Designing an antibody against a bacterial DUF448 protein

The surface this antibody Fv covers is largely helical and rich in lysine and arginine, with hydrophobic side chains among the charges. It belongs to a DUF448 domain-containing protein from the Terrabacteria group. Every structure and outcome here is computed: candidates are judged by their predicted interfaces, with nothing measured in an assay.

Target sequence: MKKIPMRRCLVSGEMLPKKELLRIVKTPDGHLKVDATGKLNGHGGYLKKDFQILEMAIKRKTLEKVFGMPVEATLYEEIKRLI

Starting antibody: VH: EVKLEESGGGLVQPGGSMKLSCAASGFDFGNFEIDWVRQSPEKGLEWVAEIDIILGKLAIHYAESVKGRFTVSRDDSKSSVYLQMNSLRAEDTGIYYCSGGPGLYWGQGTLVTVSA VL: QVVLTQSPGIMSASPGEKVTITCSASSSVVSLYWFQQKPGTSPKLWIYSAPFLNSGVPARFRGSGSGTSYSLTISRMEAEDAATYYCQQYNLDSSTFGGGTKLEIK

Predicted starting complex, target first:
Amino acid sequence: MKKIPMRRCLVSGEMLPKKELLRIVKTPDGHLKVDATGKLNGHGGYLKKDFQILEMAIKRKTLEKVFGMPVEATLYEEIKRLI
Amino acid sequence: EVKLEESGGGLVQPGGSMKLSCAASGFDFGNFEIDWVRQSPEKGLEWVAEIDIILGKLAIHYAESVKGRFTVSRDDSKSSVYLQMNSLRAEDTGIYYCSGGPGLYWGQGTLVTVSA
Amino acid sequence: QVVLTQSPGIMSASPGEKVTITCSASSSVVSLYWFQQKPGTSPKLWIYSAPFLNSGVPARFRGSGSGTSYSLTISRMEAEDAATYYCQQYNLDSSTFGGGTKLEIK
Repeated sequence: MKKIPMRRCLVSGEMLPKKELLRIVKTPDGHLKVDATGKLNGHGGYLKKDFQILEMAIKRKTLEKVFGMPVEATLYEEIKRLI
Repeated sequence: EVKLEESGGGLVQPGGSMKLSCAASGFDFGNFEIDWVRQSPEKGLEWVAEIDIILGKLAIHYAESVKGRFTVSRDDSKSSVYLQMNSLRAEDTGIYYCSGGPGLYWGQGTLVTVSA
Repeated sequence: QVVLTQSPGIMSASPGEKVTITCSASSSVVSLYWFQQKPGTSPKLWIYSAPFLNSGVPARFRGSGSGTSYSLTISRMEAEDAATYYCQQYNLDSSTFGGGTKLEIK
């Protein structure tokens, strides 16, 4: 049986297959981006592709706390479109 | 169901001390921010302190008006957060809420009255 | 420390009127929240991170703004909307509330 790459969701703490997760990256120049390809350089974290998880991340300021920076509403809207 | 319940309020003299408790149930206490927020007729809502765990690390912050006088702590075995208030002043009078989330869940509040 | 100034402090509106409540920040903020509170009850999260309505909030409510200027708008006032509204900002190491706006029904 092939091992499926697993990552931890920043909100739920659940280990999930990478295909069920969105990677969010703080690039070296200090911008937060959704990394759909997995190729962006930088410090990254993962969110489950789930509207309730996104809602909780916004309400709890999960991305702000993890990345140490403000998060614009436009990033949240981009994440919504990719769920 | 998430529930937050504050306790420990009452009457205290200026310069005195008081310890508030916030009992939490119905969520993963280890991954949940708790804030203390107080309310008075004169000032409305006023954020007092936060205690959070971010990626296993404790994060604690205080409003400038209470730094050095108030200390927040948590006891995971009791699913509780505490607010130790020292050197109390009349302006500390108000209803003290614990709030989770931040702001998603609120207790009913406990009244603290600082009066001679 | 970021100071939030709400305007007006008190206002009245008739049923069906458009209502706008403002929250001005002393320095730029990114994450602004709105709470509704009725007498004798705890605050309720109403709008989170500026434009997002919390679950169960009527669609007549709208949050908008960025930087130092934010607003809560009710497209058509209803009696149940009478309450006090507070804005709140979160920074990484602190939080502050606005002074509140008491909204009354005429």

H: and L: mark the antibody's heavy and light chains, each numbered sequentially; residues without a prefix are the target's. Each candidate is compared with its parent, the best design so far.

1. What follows from H:L55P in CDR-H2 and L:Y48L in the framework? Predicted binding is sharply reduced, and no reliable pose emerges. In the parent, H:Leu55 rests on Val66, and L:Tyr48 on Ile58 and Lys59. Proline constrains the backbone and leucine lacks tyrosine's broad ring, so either replacement could be responsible.

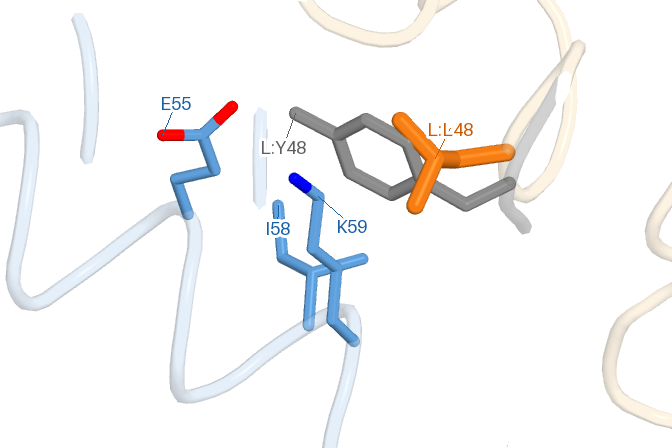
L:Y48L on the parent's pose near Glu55, Ile58 and Lys59, with the old side chain gray, the new one orange and target residues blue. These views use one predicted model apiece and draw its polar contacts as dashes; a bond that most other predictions lack is treated as absent in the text.

2. Does L:Y90F in CDR-L3 make a difference? Predicted binding is essentially unchanged, so the parent stays. Phenylalanine lies against Lys61 as tyrosine did, suggesting the hydroxyl adds little, although L:Leu92 loses contact with Glu64.

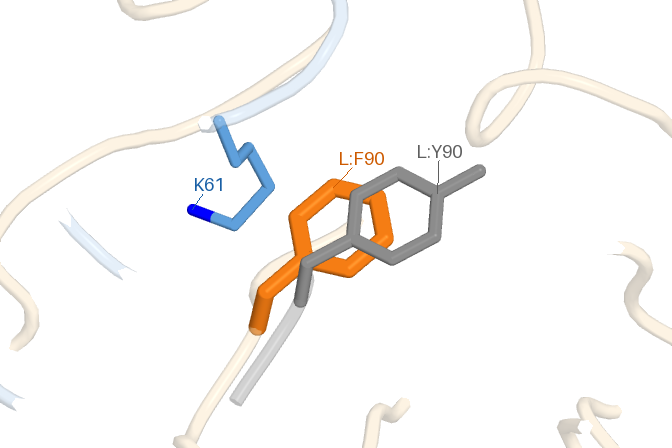
L:Y90F beside Lys61.

3. How does L:V29P in CDR-L1 fare with L:Y90W? The candidate ranks higher and becomes the parent. Tryptophan extends the contact from Lys61 to Glu64 and Lys65, plausibly because its larger ring covers more of their carbon chains. L:Val30 also reaches Glu64, and L:Ser49 takes over from L:Tyr33 in hydrogen bonding to the Ile58 backbone. L:29 makes no steady contact before or after, but proline could shape the loop, so the credit cannot be assigned.

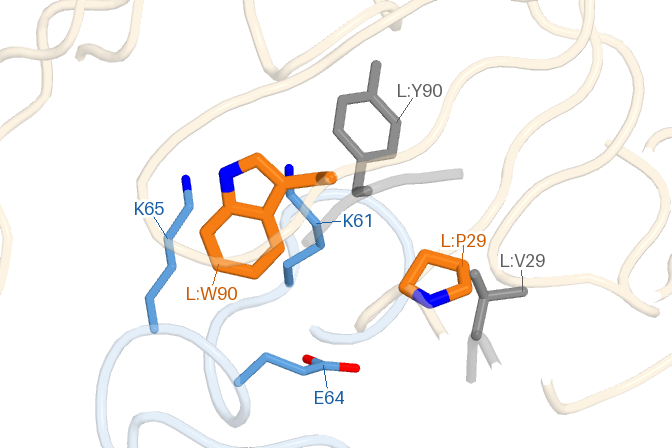
L:Y90W and L:V29P, with Lys61, Glu64 and Lys65.

4. What happens with H:D52F in CDR-H2 and L:F52Y in CDR-L2? This is a much poorer predicted binder, with no dependable pose. The first replacement removes the acid paired with Lys65; the second adds a hydroxyl to a ring lying on Ile58. Their effects cannot be separated.

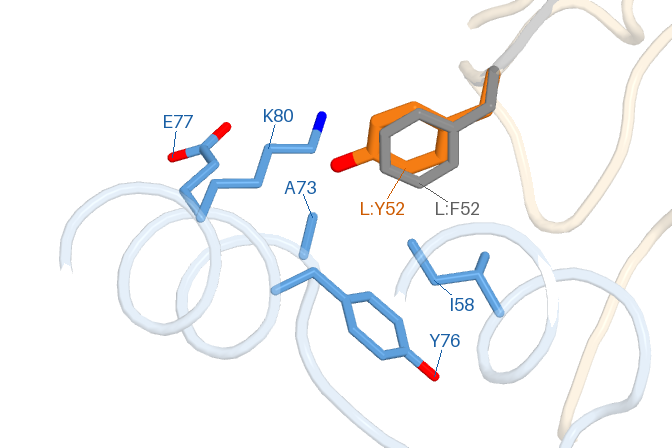
L:F52Y on the parent's pose, near Ile58, Tyr76 and Glu77.

5. Where do H:Y105W in CDR-H3 and L:S31Y in CDR-L1 leave the design? Predicted affinity falls. L:Ser31 only grazed Lys61, whereas tyrosine contacts Ile58, Lys61 and Glu64 and hydrogen bonds to Glu64, Tyr76 and the Ile58 backbone. L:Ser49 loses its bond to that backbone, and neither residue at H:105 steadily touches the target. The contacts do not explain the decline.

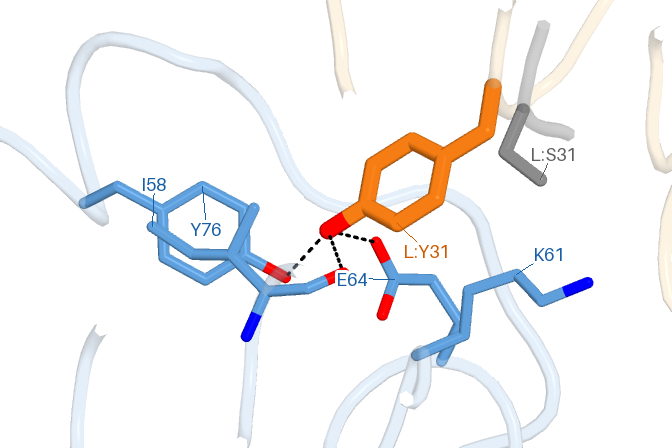
L:S31Y among Ile58, Lys61, Glu64 and Tyr76.

6. What is the effect of H:E33L in CDR-H1 with L:L92R in CDR-L3? The modelled interface deteriorates severely, leaving the pose uncertain. H:Glu33 formed a salt bridge with Lys65, and L:Leu92 lay against Gly68. Both replacements make the antibody more positive, which may suit this basic surface badly, but neither is tested alone.

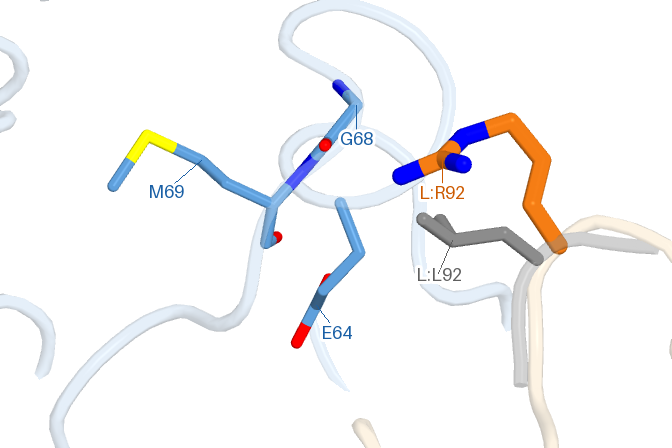
L:L92R on the parent's pose, near Glu64, Gly68 and Met69.

7. How about H:L104I in CDR-H3 with L:Y48N? The candidate ranks far lower and cannot be placed confidently. Both original residues lean on Lys59, and L:Tyr48 also covers Ile58. Two candidates lacking this ring have now fared badly, which suggests it matters, though each carries a second replacement.

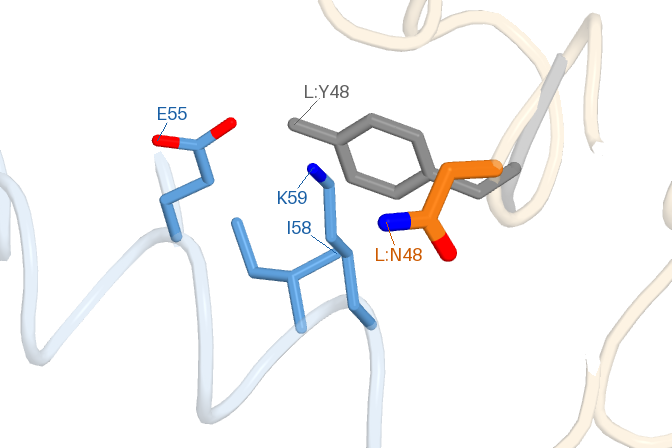
L:Y48N on the parent's pose, near Glu55, Ile58 and Lys59.

8. What comes of H:N31Y in CDR-H1 with H:D52Q? Predicted affinity falls steeply, and the model settles on no trustworthy pose. H:Asn31 hydrogen bonded to the Val11 backbone, where tyrosine may be too bulky, and neutral glutamine cannot reproduce the salt bridge to Lys65. Either change, or both, may contribute.

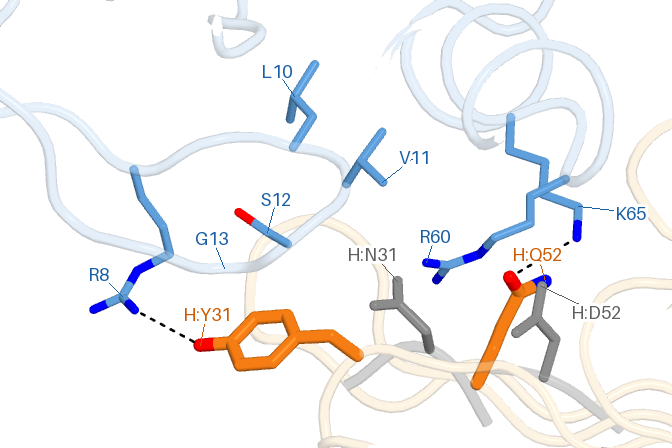
H:N31Y and H:D52Q, with Val11, Arg60 and Lys65.

9. Does L:V30G in CDR-L1 change the picture? The ranking hardly moves, and the parent is kept. Valine lay against Glu64 and Pro70, while glycine just brushes Pro70 and Val71. Elsewhere, H:Leu55 leaves Val66, L:Phe52 reaches Tyr76, and L:Tyr33 replaces L:Ser49 at the Ile58 backbone. The valine side chain seems dispensable.

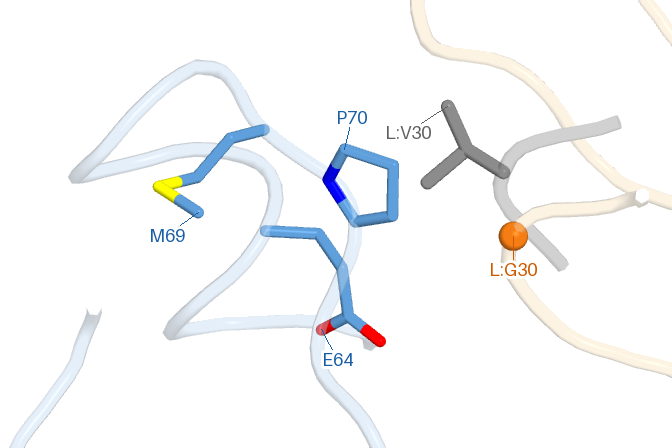
L:V30G near Glu64, Met69 and Pro70.

10. What does H:D52W do alone? Predicted binding is greatly reduced, with no credible pose. A small acid paired with Lys65 gives way to a large neutral ring. In this parent, the lost charge or the added bulk is apparently hard to accommodate.

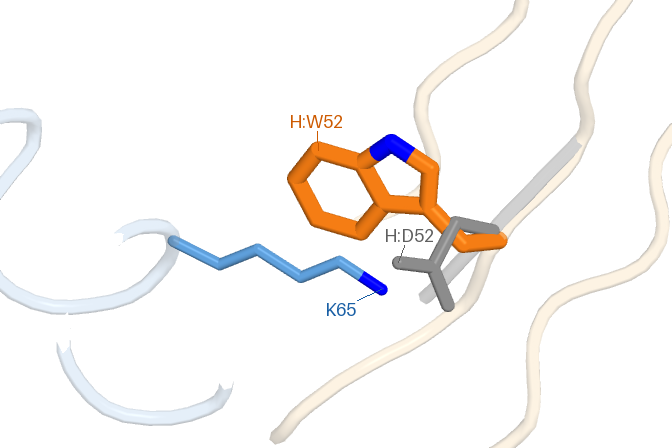
H:D52W on the parent's pose, beside Lys65.

11. How does the design respond to H:P102Q in CDR-H3? It becomes a far poorer predicted binder, without a well-defined pose. Proline sat against Arg60 and Lys61. Its compact, rigid ring probably fits there and holds the loop's shape in a way flexible glutamine cannot.

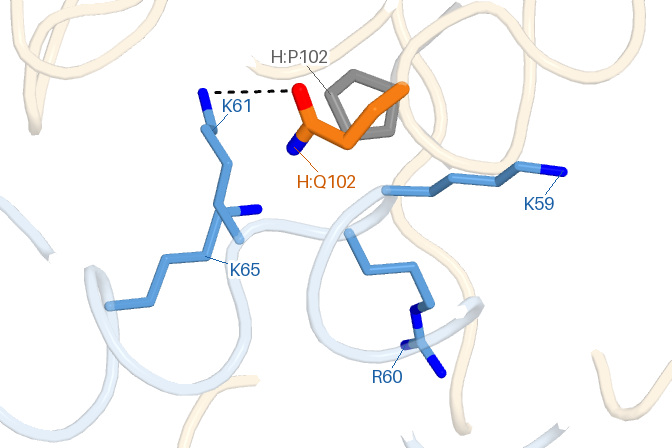
H:P102Q near Lys59, Arg60 and Lys61.

12. What results from L:S49P and L:F52E, both in CDR-L2? The candidate ranks much lower, and its pose is unresolved. Proline cannot donate a hydrogen bond like that from L:Ser49 to the Ile58 backbone, and glutamate puts a charge where L:Phe52 met the hydrophobic Ile58 side chain. Both are plausible causes.

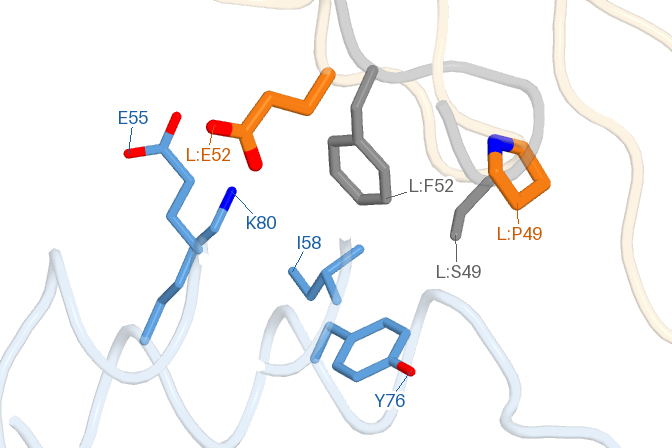
L:S49P and L:F52E on the parent's pose, near Glu55, Ile58 and Tyr76.

13. What does H:L104D do to the prediction? Predicted affinity rises, and the replacement is carried forward. Leucine simply rested on Lys59; aspartate keeps that contact and adds a salt bridge, the likely source of the gain. H:Glu33 also pairs with Lys61, and H:Pro102 reaches Lys59.

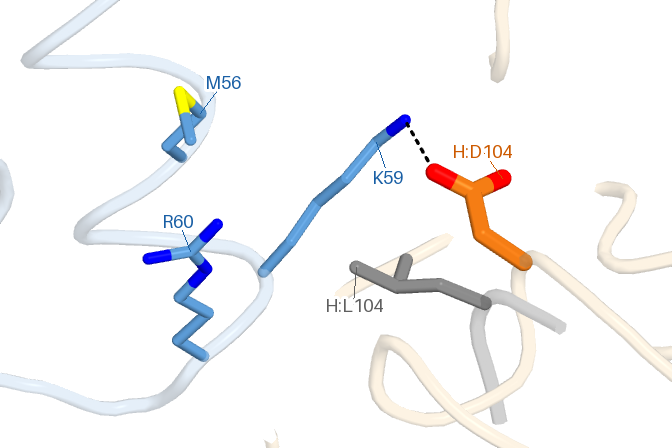
H:L104D with Met56, Lys59 and Arg60.

14. How do L:V30G and L:L92G fare together? Predicted binding is about the same, so neither is kept. L:30 trades its packing on Glu64 and Pro70 for faint contacts from Pro70 to Ala73, and L:92 lets go of Glu64 and Gly68. H:Glu33 loses both salt bridges, while H:Leu55 moves from Val66 to Arg8 and Leu10, and L:Ser31 bonds to the Val71 backbone. The new contacts may offset the losses.

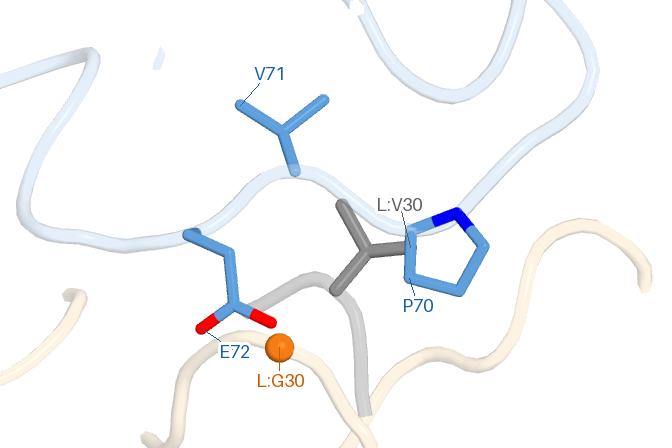
L:V30G near Pro70, Val71 and Glu72, with the parent laid onto the new pose.

15. What is the outcome of H:D104H? The modelled interface deteriorates drastically, and no convincing pose remains. Histidine cannot supply aspartate's negative charge to Lys59. Since neutral leucine was tolerated, the ring's shape or polarity probably counts against it too.

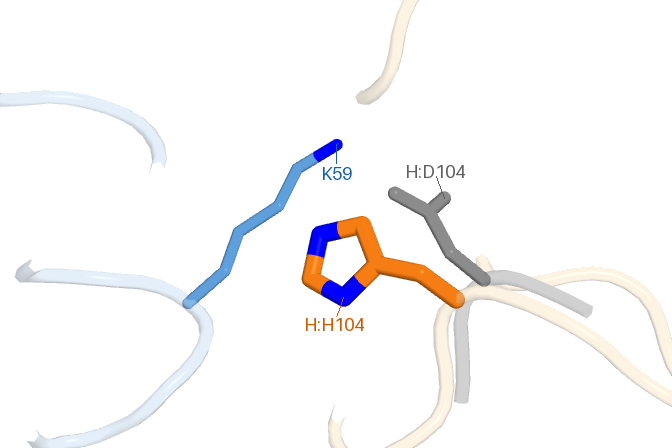
H:D104H on the parent's pose, beside Lys59.

16. What happens when H:D52W is paired with L:W90Y? Predicted binding is improved, and both replacements are kept. H:Trp52 lies against Lys65 in place of the salt bridge, and L:Tyr90 holds Lys61 and Lys65 but gives up Glu64. H:Asn31 bonds to the Val11 backbone, and H:Ile54 gains Leu10 and Thr62, while the H:Glu33–Lys61 bridge and H:Leu55–Val66 contact go. Perhaps two tryptophans crowded Lys65 in candidate 10, but that candidate also lacked H:Asp104, so the explanation is tentative.

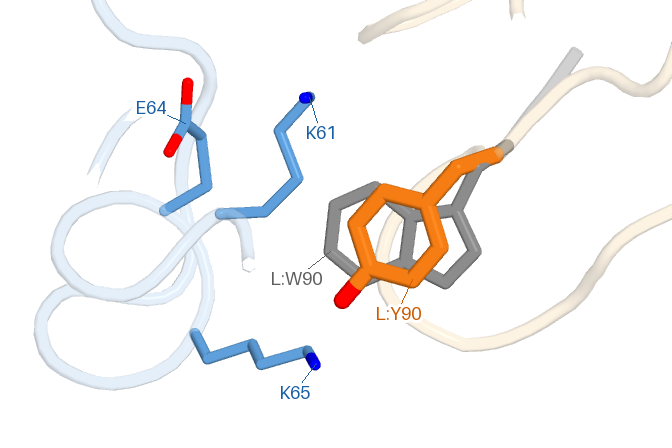
L:W90Y with Lys61, Glu64 and Lys65.

Candidate 16 is the best design overall. It differs from the start by H:D52W, H:L104D and L:V29P, and is a far better predicted binder, with a confidently modelled interface.

Final antibody: VH: EVKLEESGGGLVQPGGSMKLSCAASGFDFGNFEIDWVRQSPEKGLEWVAEIWIILGKLAIHYAESVKGRFTVSRDDSKSSVYLQMNSLRAEDTGIYYCSGGPGDYWGQGTLVTVSA VL: QVVLTQSPGIMSASPGEKVTITCSASSSPVSLYWFQQKPGTSPKLWIYSAPFLNSGVPARFRGSGSGTSYSLTISRMEAEDAATYYCQQYNLDSSTFGGGTKLEIK

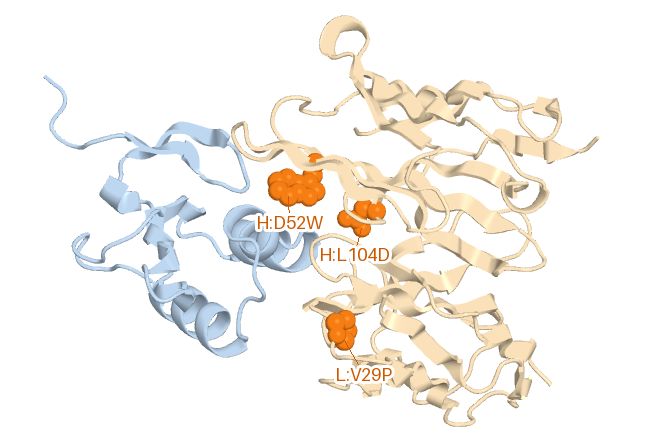
The final complex, with the target pale blue, the antibody pale orange and side chains that differ from the start as orange spheres.

What does this target want from a binder? The predictions favor meeting its lysines with acids at their tips and rings along their carbon chains. For Lys59, that means aspartate at H:104, the only gain from a single replacement, with L:Tyr48 alongside. Lys65 takes H:Glu33 and, in the final setting, H:Trp52. An aromatic at L:90 covers Lys61, compact H:Pro102 sits against Arg60, and L:Phe52 supplies hydrophobic contact with Ile58. H:Ile54 and H:Leu55 cover the region around Leu10, while H:Asn31 and L:Ser49 bond to the target's backbone. The side chains at L:30 and L:92 appear less important.

The predictions disfavor glutamine at H:102, histidine at H:104, and H:Trp52 in a design with L:Trp90 and H:Leu104. On weaker evidence from paired replacements, they also discourage removing the rings at L:48 and L:52 or adding positive charge. Extra contacts alone need not improve predicted binding, and a replacement that ranks poorly in one design can belong to the best in another.